# A Nanobody Against a Helix and Loop of a VOC Domain Protein

Let's begin with the surface the binder covers: a short stretch of helix and the loop that follows it. The helix displays a charged glutamate close to a hydrophobic isoleucine and a small alanine. This patch belongs to our target, a VOC domain-containing protein from Actinomycetes, and our binder is a nanobody of 116 residues.

Here is the target: MTTTLRLVAFAIDCPDPRALAEFYGRLLGWEIDESETEDDWVELADPAGGAGLGFQRDPGYRPPTWPSREVPQMMHLDIRVSTLAEGHEQAIAAGATPLPQPPDQQGASWRVYADPAGHPFCLCAPQG

And here is the starting design: QLQLVESGGGLVQAGGSLRLSCTASGSQDYMGWFRQGPGKEREFVAVIFLSSGNTYYVDSVKGRFTISRDNAKNTLYLQMNSLKSEDTAVYYCAADDAETGLFTYWGKGTRVTVSS

Backbone model:
């Protein structure tokens, strides 16, 4: 038998791991795994058993400048919502900041937000 | 320009109730309450989305606080029941800028003190 490789988490650099984990916990309805928490690392577990989110302290953290490219985003989260309107309310209530939608994308099935650390992420609705 | 004016703060005993009001001079998509306790950063308390009527709360106040709006008076309320000493704070009314979607407009705040 060969070893099975399994993706267990995405790590997100940030200035305050607990604050950012609390934001995504509110947004996704996920809980912090206190047994895996350290001073420089906080982990959110997917209750469905998928890959989790880890939040890693970076003392030199600089947020992306999206949509400008001075500090480009490299990766971002796409989060499924039932509708963009409902997702917007939940994002605002969790503490997200809306980012500018390009004019030619105003009718898109996605919207862009910044988390409290300035990472862009998308809420994505089904197209039908 | 949107102006927000809070009222209704005061001194109340633990377990008591208080109702905050915030009068707005314009239209907005959502309004909310924030608070800043002694030595703490300002924190989110509650928001109401005016088109849907949906409300959202920070966990520590769920079941005790109710945000509501009287559209005819353009007035936001926060009904605070079962008050605890940790609810002591300056409470701020806030509203979005419809173009940016940011909480841009803020009142001056109204002080709530909960004594034991």

Every structure is predicted, and every verdict on binding is computed from those structures, with nothing measured. Residues are numbered sequentially along each chain, without an antibody numbering scheme.

In the starting model, the binder's Y30 and F49 rest against the target's I92, and F49 also lies against E89. The binder's S52, N54 and Y56 hydrogen-bond to that glutamate, while Y56 packs against the target's E89, Q90 and A93. The binder's V47 meets A93 too, and its L102 reaches T97 in the target's loop.

Each candidate is a single mutation of the best design so far, which I'll call the incumbent.

## CDR1 and CDR2

Take Y30W, in the binder's first variable loop, CDR1. Its predicted effect on binding is strongly negative. The tyrosine sits against the target's I92, and with tryptophan there, the complex cannot be modelled reliably. The larger ring may not fit, or the hydroxyl may matter. We keep the starting design.

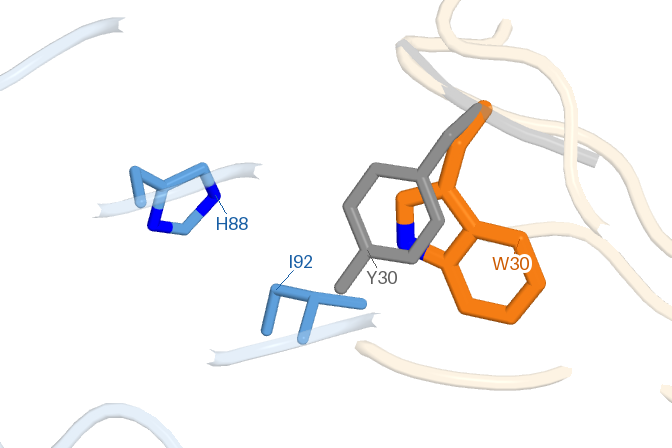
Y30W is laid onto the earlier pose, with the old side chain in gray, the new one in orange and the target's H88 and I92 in blue. Only one of the repeated predictions is pictured each time, with dashes for its possible hydrogen bonds; the text counts only contacts that most of the models share.

Next we evaluate L50S, in CDR2, which helps predicted binding. Neither leucine nor serine keeps a steady hold on the target, so the contacts don't explain the gain. A small polar residue may suit the loop better, but that is a guess. This candidate becomes the incumbent.

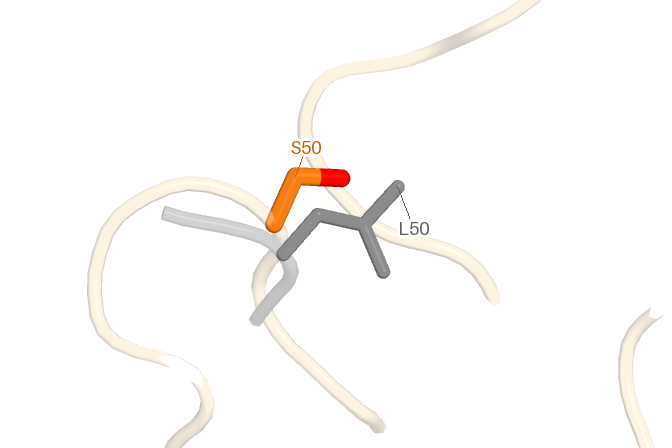
L50S is shown in close-up, with no target residue near enough to draw.

One position back is F49H. Its predicted affinity, set against the incumbent, comes out far behind. Phenylalanine lies across the target's E89 and I92, while the histidine candidate finds no dependable placement. Histidine is smaller and more polar, so it probably makes a poor cover for the isoleucine and the carbon stem of the glutamate.

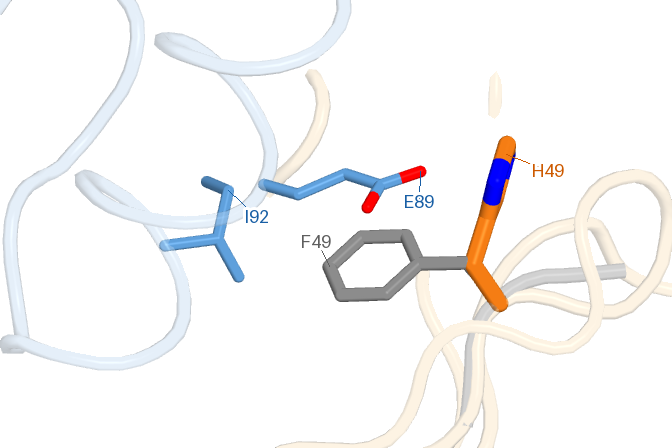
F49H is overlaid on the earlier pose beside the target's E89 and I92.

Now Q28S, in CDR1. Next to the incumbent, this candidate is predicted to bind the target better. Neither residue has a lasting contact with the target, and elsewhere the binder's Y56 stops packing against the target's Q90. That doesn't account for the improvement, though it suggests the Q90 contact is dispensable. We carry Q28S forward with L50S.

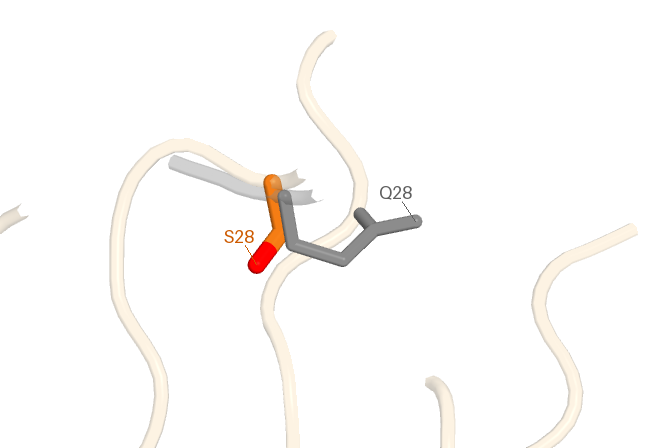
Q28S is shown with no target residue within drawing distance.

## CDR3

So, F103H, in the third variable loop, versus the incumbent: the candidate is predicted to bind far more weakly. In the incumbent, F103 is another ring pressed against the target's I92. With histidine, no convincing complex emerges. An isoleucine side chain offers nothing to histidine's polar nitrogens, which may be why the exchange costs so much.

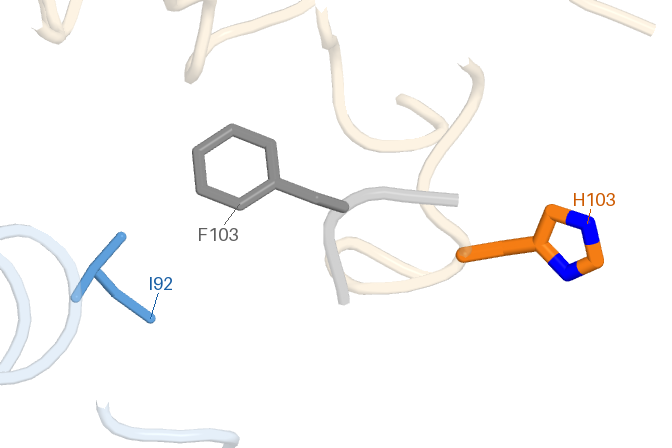
F103H is placed on the earlier pose next to the target's I92.

What G101Y does to predicted binding is weaken it greatly. The glycine only grazes the target's I92 and P98, and tyrosine leaves the binder's position uncertain. There may be no room for a ring here, or the loop may need a backbone shape that glycine adopts easily. The glycine stays.

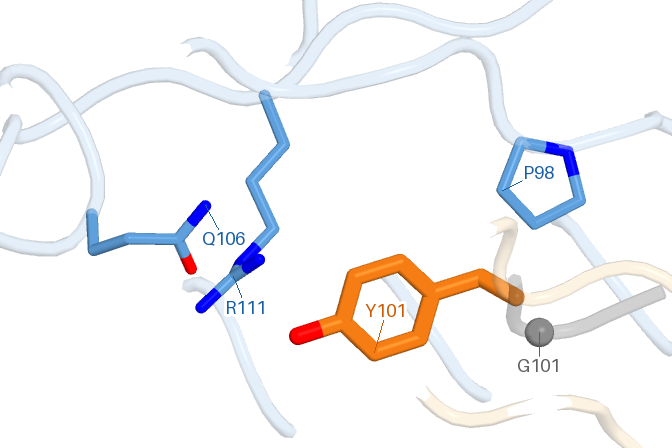
G101Y is shown with the target's P98, Q106 and R111.

Back at position 103, we have F103W. Its effect on computed binding is strongly positive. Tryptophan leans on the target's I92 just as phenylalanine does, so the partner is unchanged. Plausibly the broader, mostly nonpolar ring system covers that partner more fully, which would also fit the loss with the smaller, more polar histidine. The incumbent now carries Q28S, L50S and F103W.

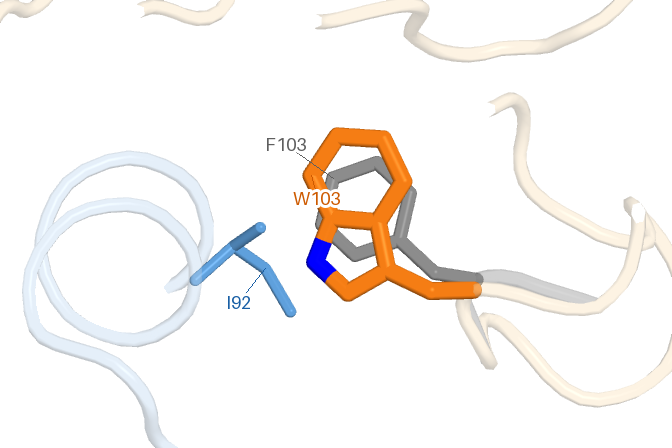
F103W is shown beside the target's I92.

## Around the Target's E89, I92 and P98

We evaluate F49L, which hurts predicted binding badly. The phenylalanine's contacts with the target's E89 and I92 give way to a complex that cannot be placed with any certainty. Leucine is hydrophobic too, so hydrophobicity alone seems insufficient. The ring's flat face or its reach probably matters.

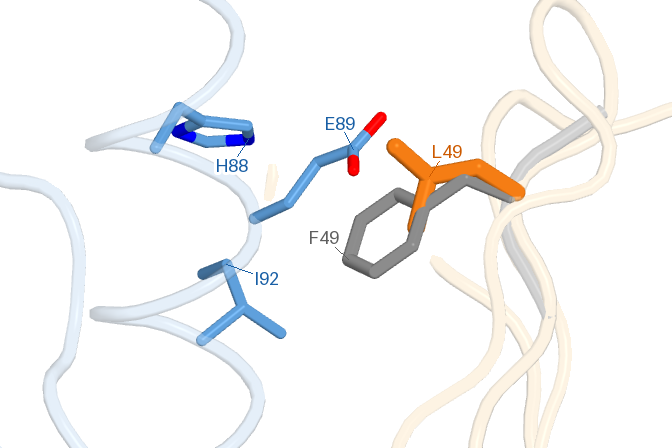
F49L is laid onto the earlier pose with the target's H88, E89 and I92.

Then comes N54Y, in CDR2. Its modelled affinity falls far behind the incumbent's. Asparagine hydrogen-bonds to the target's E89, and the tyrosine candidate has no trustworthy binding arrangement. Tyrosine can donate a hydrogen bond as well, but its hydroxyl sits much farther from the backbone and would likely overshoot the carboxylate.

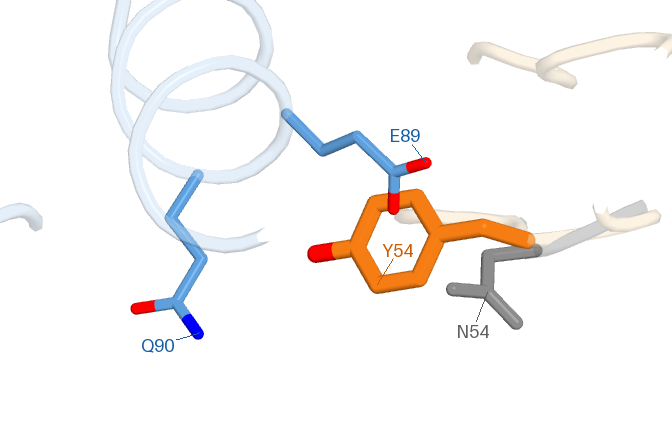
N54Y is overlaid on the earlier pose near the target's E89 and Q90.

Consider T100M, in CDR3. Compared with the incumbent, it is expected to bind much worse. Threonine just brushes the target's P98, and methionine makes no consistent contact. So faint a contact hardly explains so large a drop. Perhaps the short, branched threonine helps shape the loop that carries W103.

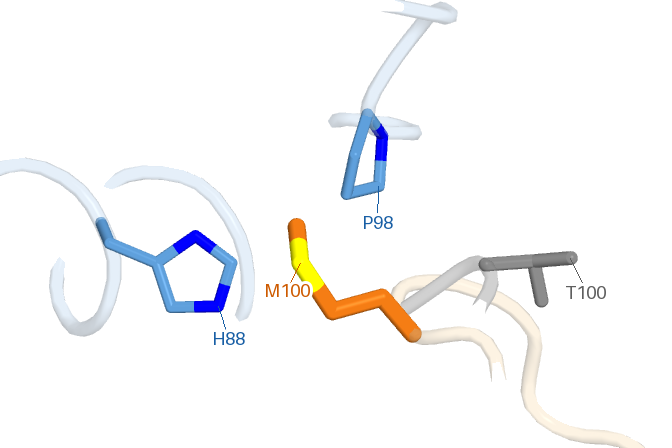
T100M is shown with the target's H88 and P98.

Now S52T, in CDR2, versus the incumbent: the candidate's predicted binding is far weaker. Serine hydrogen-bonds to the target's E89, and with threonine the model cannot settle on a complex. Notice that threonine keeps the hydroxyl and adds only a methyl group. I would infer that space is tight, or that the branch turns the hydroxyl away from the glutamate.

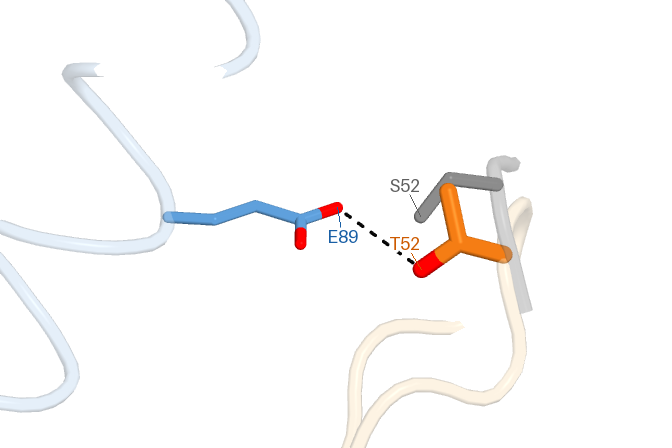
S52T is shown next to the target's E89.

Returning to CDR1, what Y30N does to modelled binding is weaken it sharply. We lose the ring that rests on the target's I92, and no reliable arrangement takes its place. Asparagine is probably too short and polar for the job. Since the larger tryptophan also fares badly, this position appears to need something close to tyrosine's size and shape.

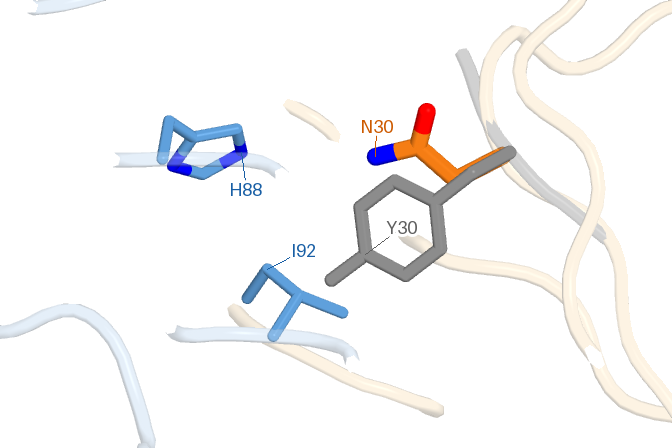
Y30N is placed on the earlier pose with the target's H88 and I92.

Next is S52F, whose predicted effect on binding is heavily negative. Phenylalanine has no hydroxyl to replace serine's bond to the target's E89, and the binder's placement becomes doubtful. Both replacements at this position are bulkier than serine, so crowding could explain them together.

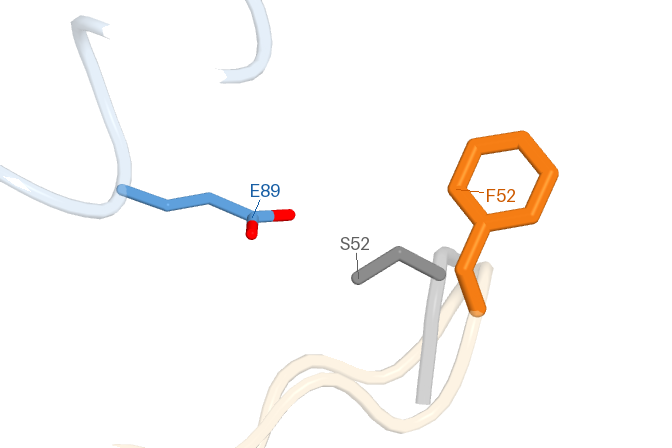
S52F is laid onto the earlier pose beside the target's E89.

We evaluate F49V, and it greatly harms computed binding. Where phenylalanine spans the target's E89 and I92, valine yields no credible complex. It is shorter even than leucine, and presumably cannot bridge those two residues.

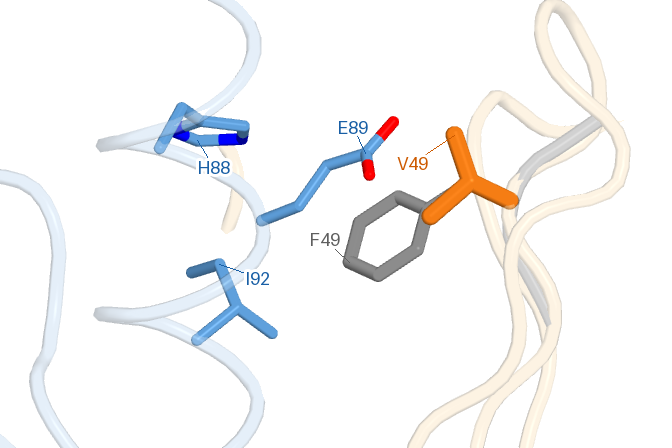
F49V is overlaid on the earlier pose with the target's H88, E89 and I92.

At the same position, take F49D. Set against the incumbent, its expected affinity trails by a wide margin. Again the ring over the target's E89 and I92 is gone, and the prediction offers no clear placement. Aspartate would put a negative charge beside a glutamate and a hydrophobic side chain. But histidine, leucine and valine lose heavily too, so the missing phenyl ring may be explanation enough.

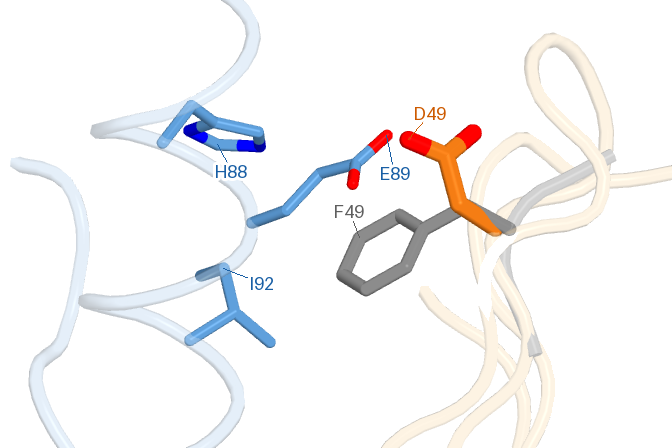
F49D is placed on the earlier pose near the target's H88, E89 and I92.

## CDR3 and the End of CDR2

Here is E99D, in CDR3. Next to the incumbent, it is predicted to bind about equally well. Neither acid engages the target in any sustained way. The mutation keeps the charge and trims one carbon, which probably goes unnoticed at the interface. The incumbent keeps its E99.

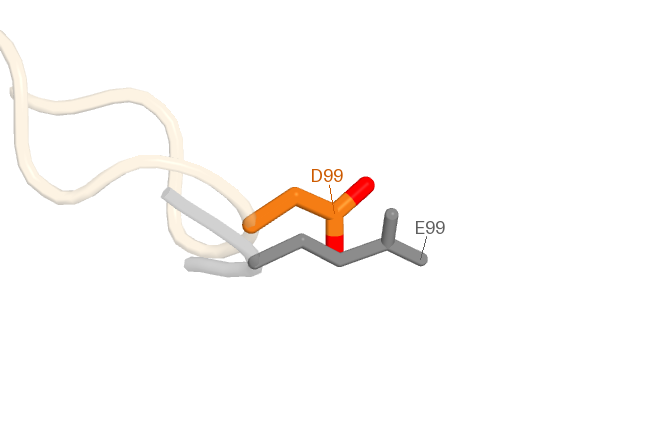
E99D is shown in close-up, with no target residue close enough to include.

So, Y56H versus the incumbent: the candidate is modelled to bind much more weakly. Tyrosine hydrogen-bonds to the target's E89 and packs against both E89 and A93. Histidine retains only the A93 contact, and the binder shifts on the target. Its S52 and N54 lose their bonds to E89, and its V47 leaves A93.

In the new position, the binder's Y30 hydrogen-bonds to the target's H88 and the binder's F44 meets the target's G95, but the binder's D59 comes near the target's E22, a like charge. Histidine may be too short to stand in for tyrosine's hydroxyl, and the new contacts apparently don't repay the loss of the bonds around E89.

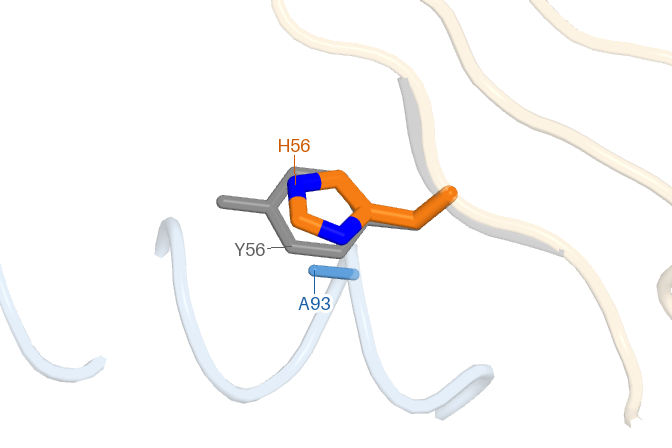
Y56H is shown with the target's A93, with the old binder laid onto the new pose.

## What This Target Wants

The best design overall carries Q28S, L50S and F103W, and is predicted to bind far better than the start, with a confidently modelled interface.

Here is its sequence: QLQLVESGGGLVQAGGSLRLSCTASGSSDYMGWFRQGPGKEREFVAVIFSSSGNTYYVDSVKGRFTISRDNAKNTLYLQMNSLKSEDTAVYYCAADDAETGLWTYWGKGTRVTVSS

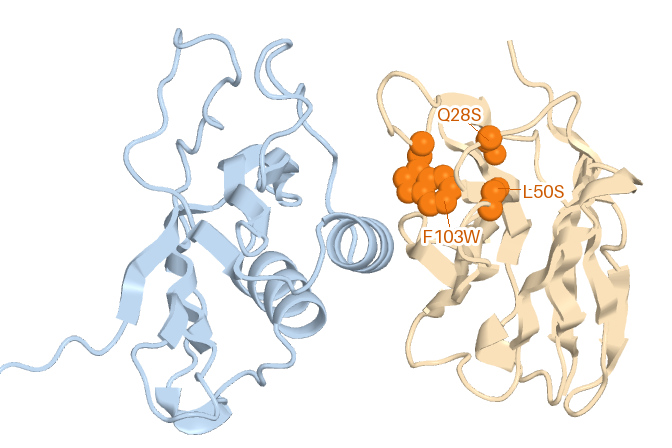
The whole final complex is shown with the target in pale blue, the binder in pale orange and the side chains that differ from the start as orange spheres.

The predictions favor a binder that does two things on this helix. First, it surrounds the target's I92 with aromatic rings: tyrosine at 30, phenylalanine at 49 and tryptophan at 103. Second, it offers the target's E89 hydrogen bonds from serine at 52, asparagine at 54 and tyrosine at 56. That tyrosine and the binder's V47 also cover the target's A93.

Around this core, the predictions prefer serine at binder positions 28 and 50, for reasons the contacts don't reveal. They favor keeping T100 and G101 over the bulkier residues tried, and accept either acid at 99.

What they advise against is trading the interface rings for smaller or more polar side chains, enlarging Y30, or adding bulk at 52 or 54. On this surface, even one extra methyl group beside the glutamate comes with a large loss of predicted binding.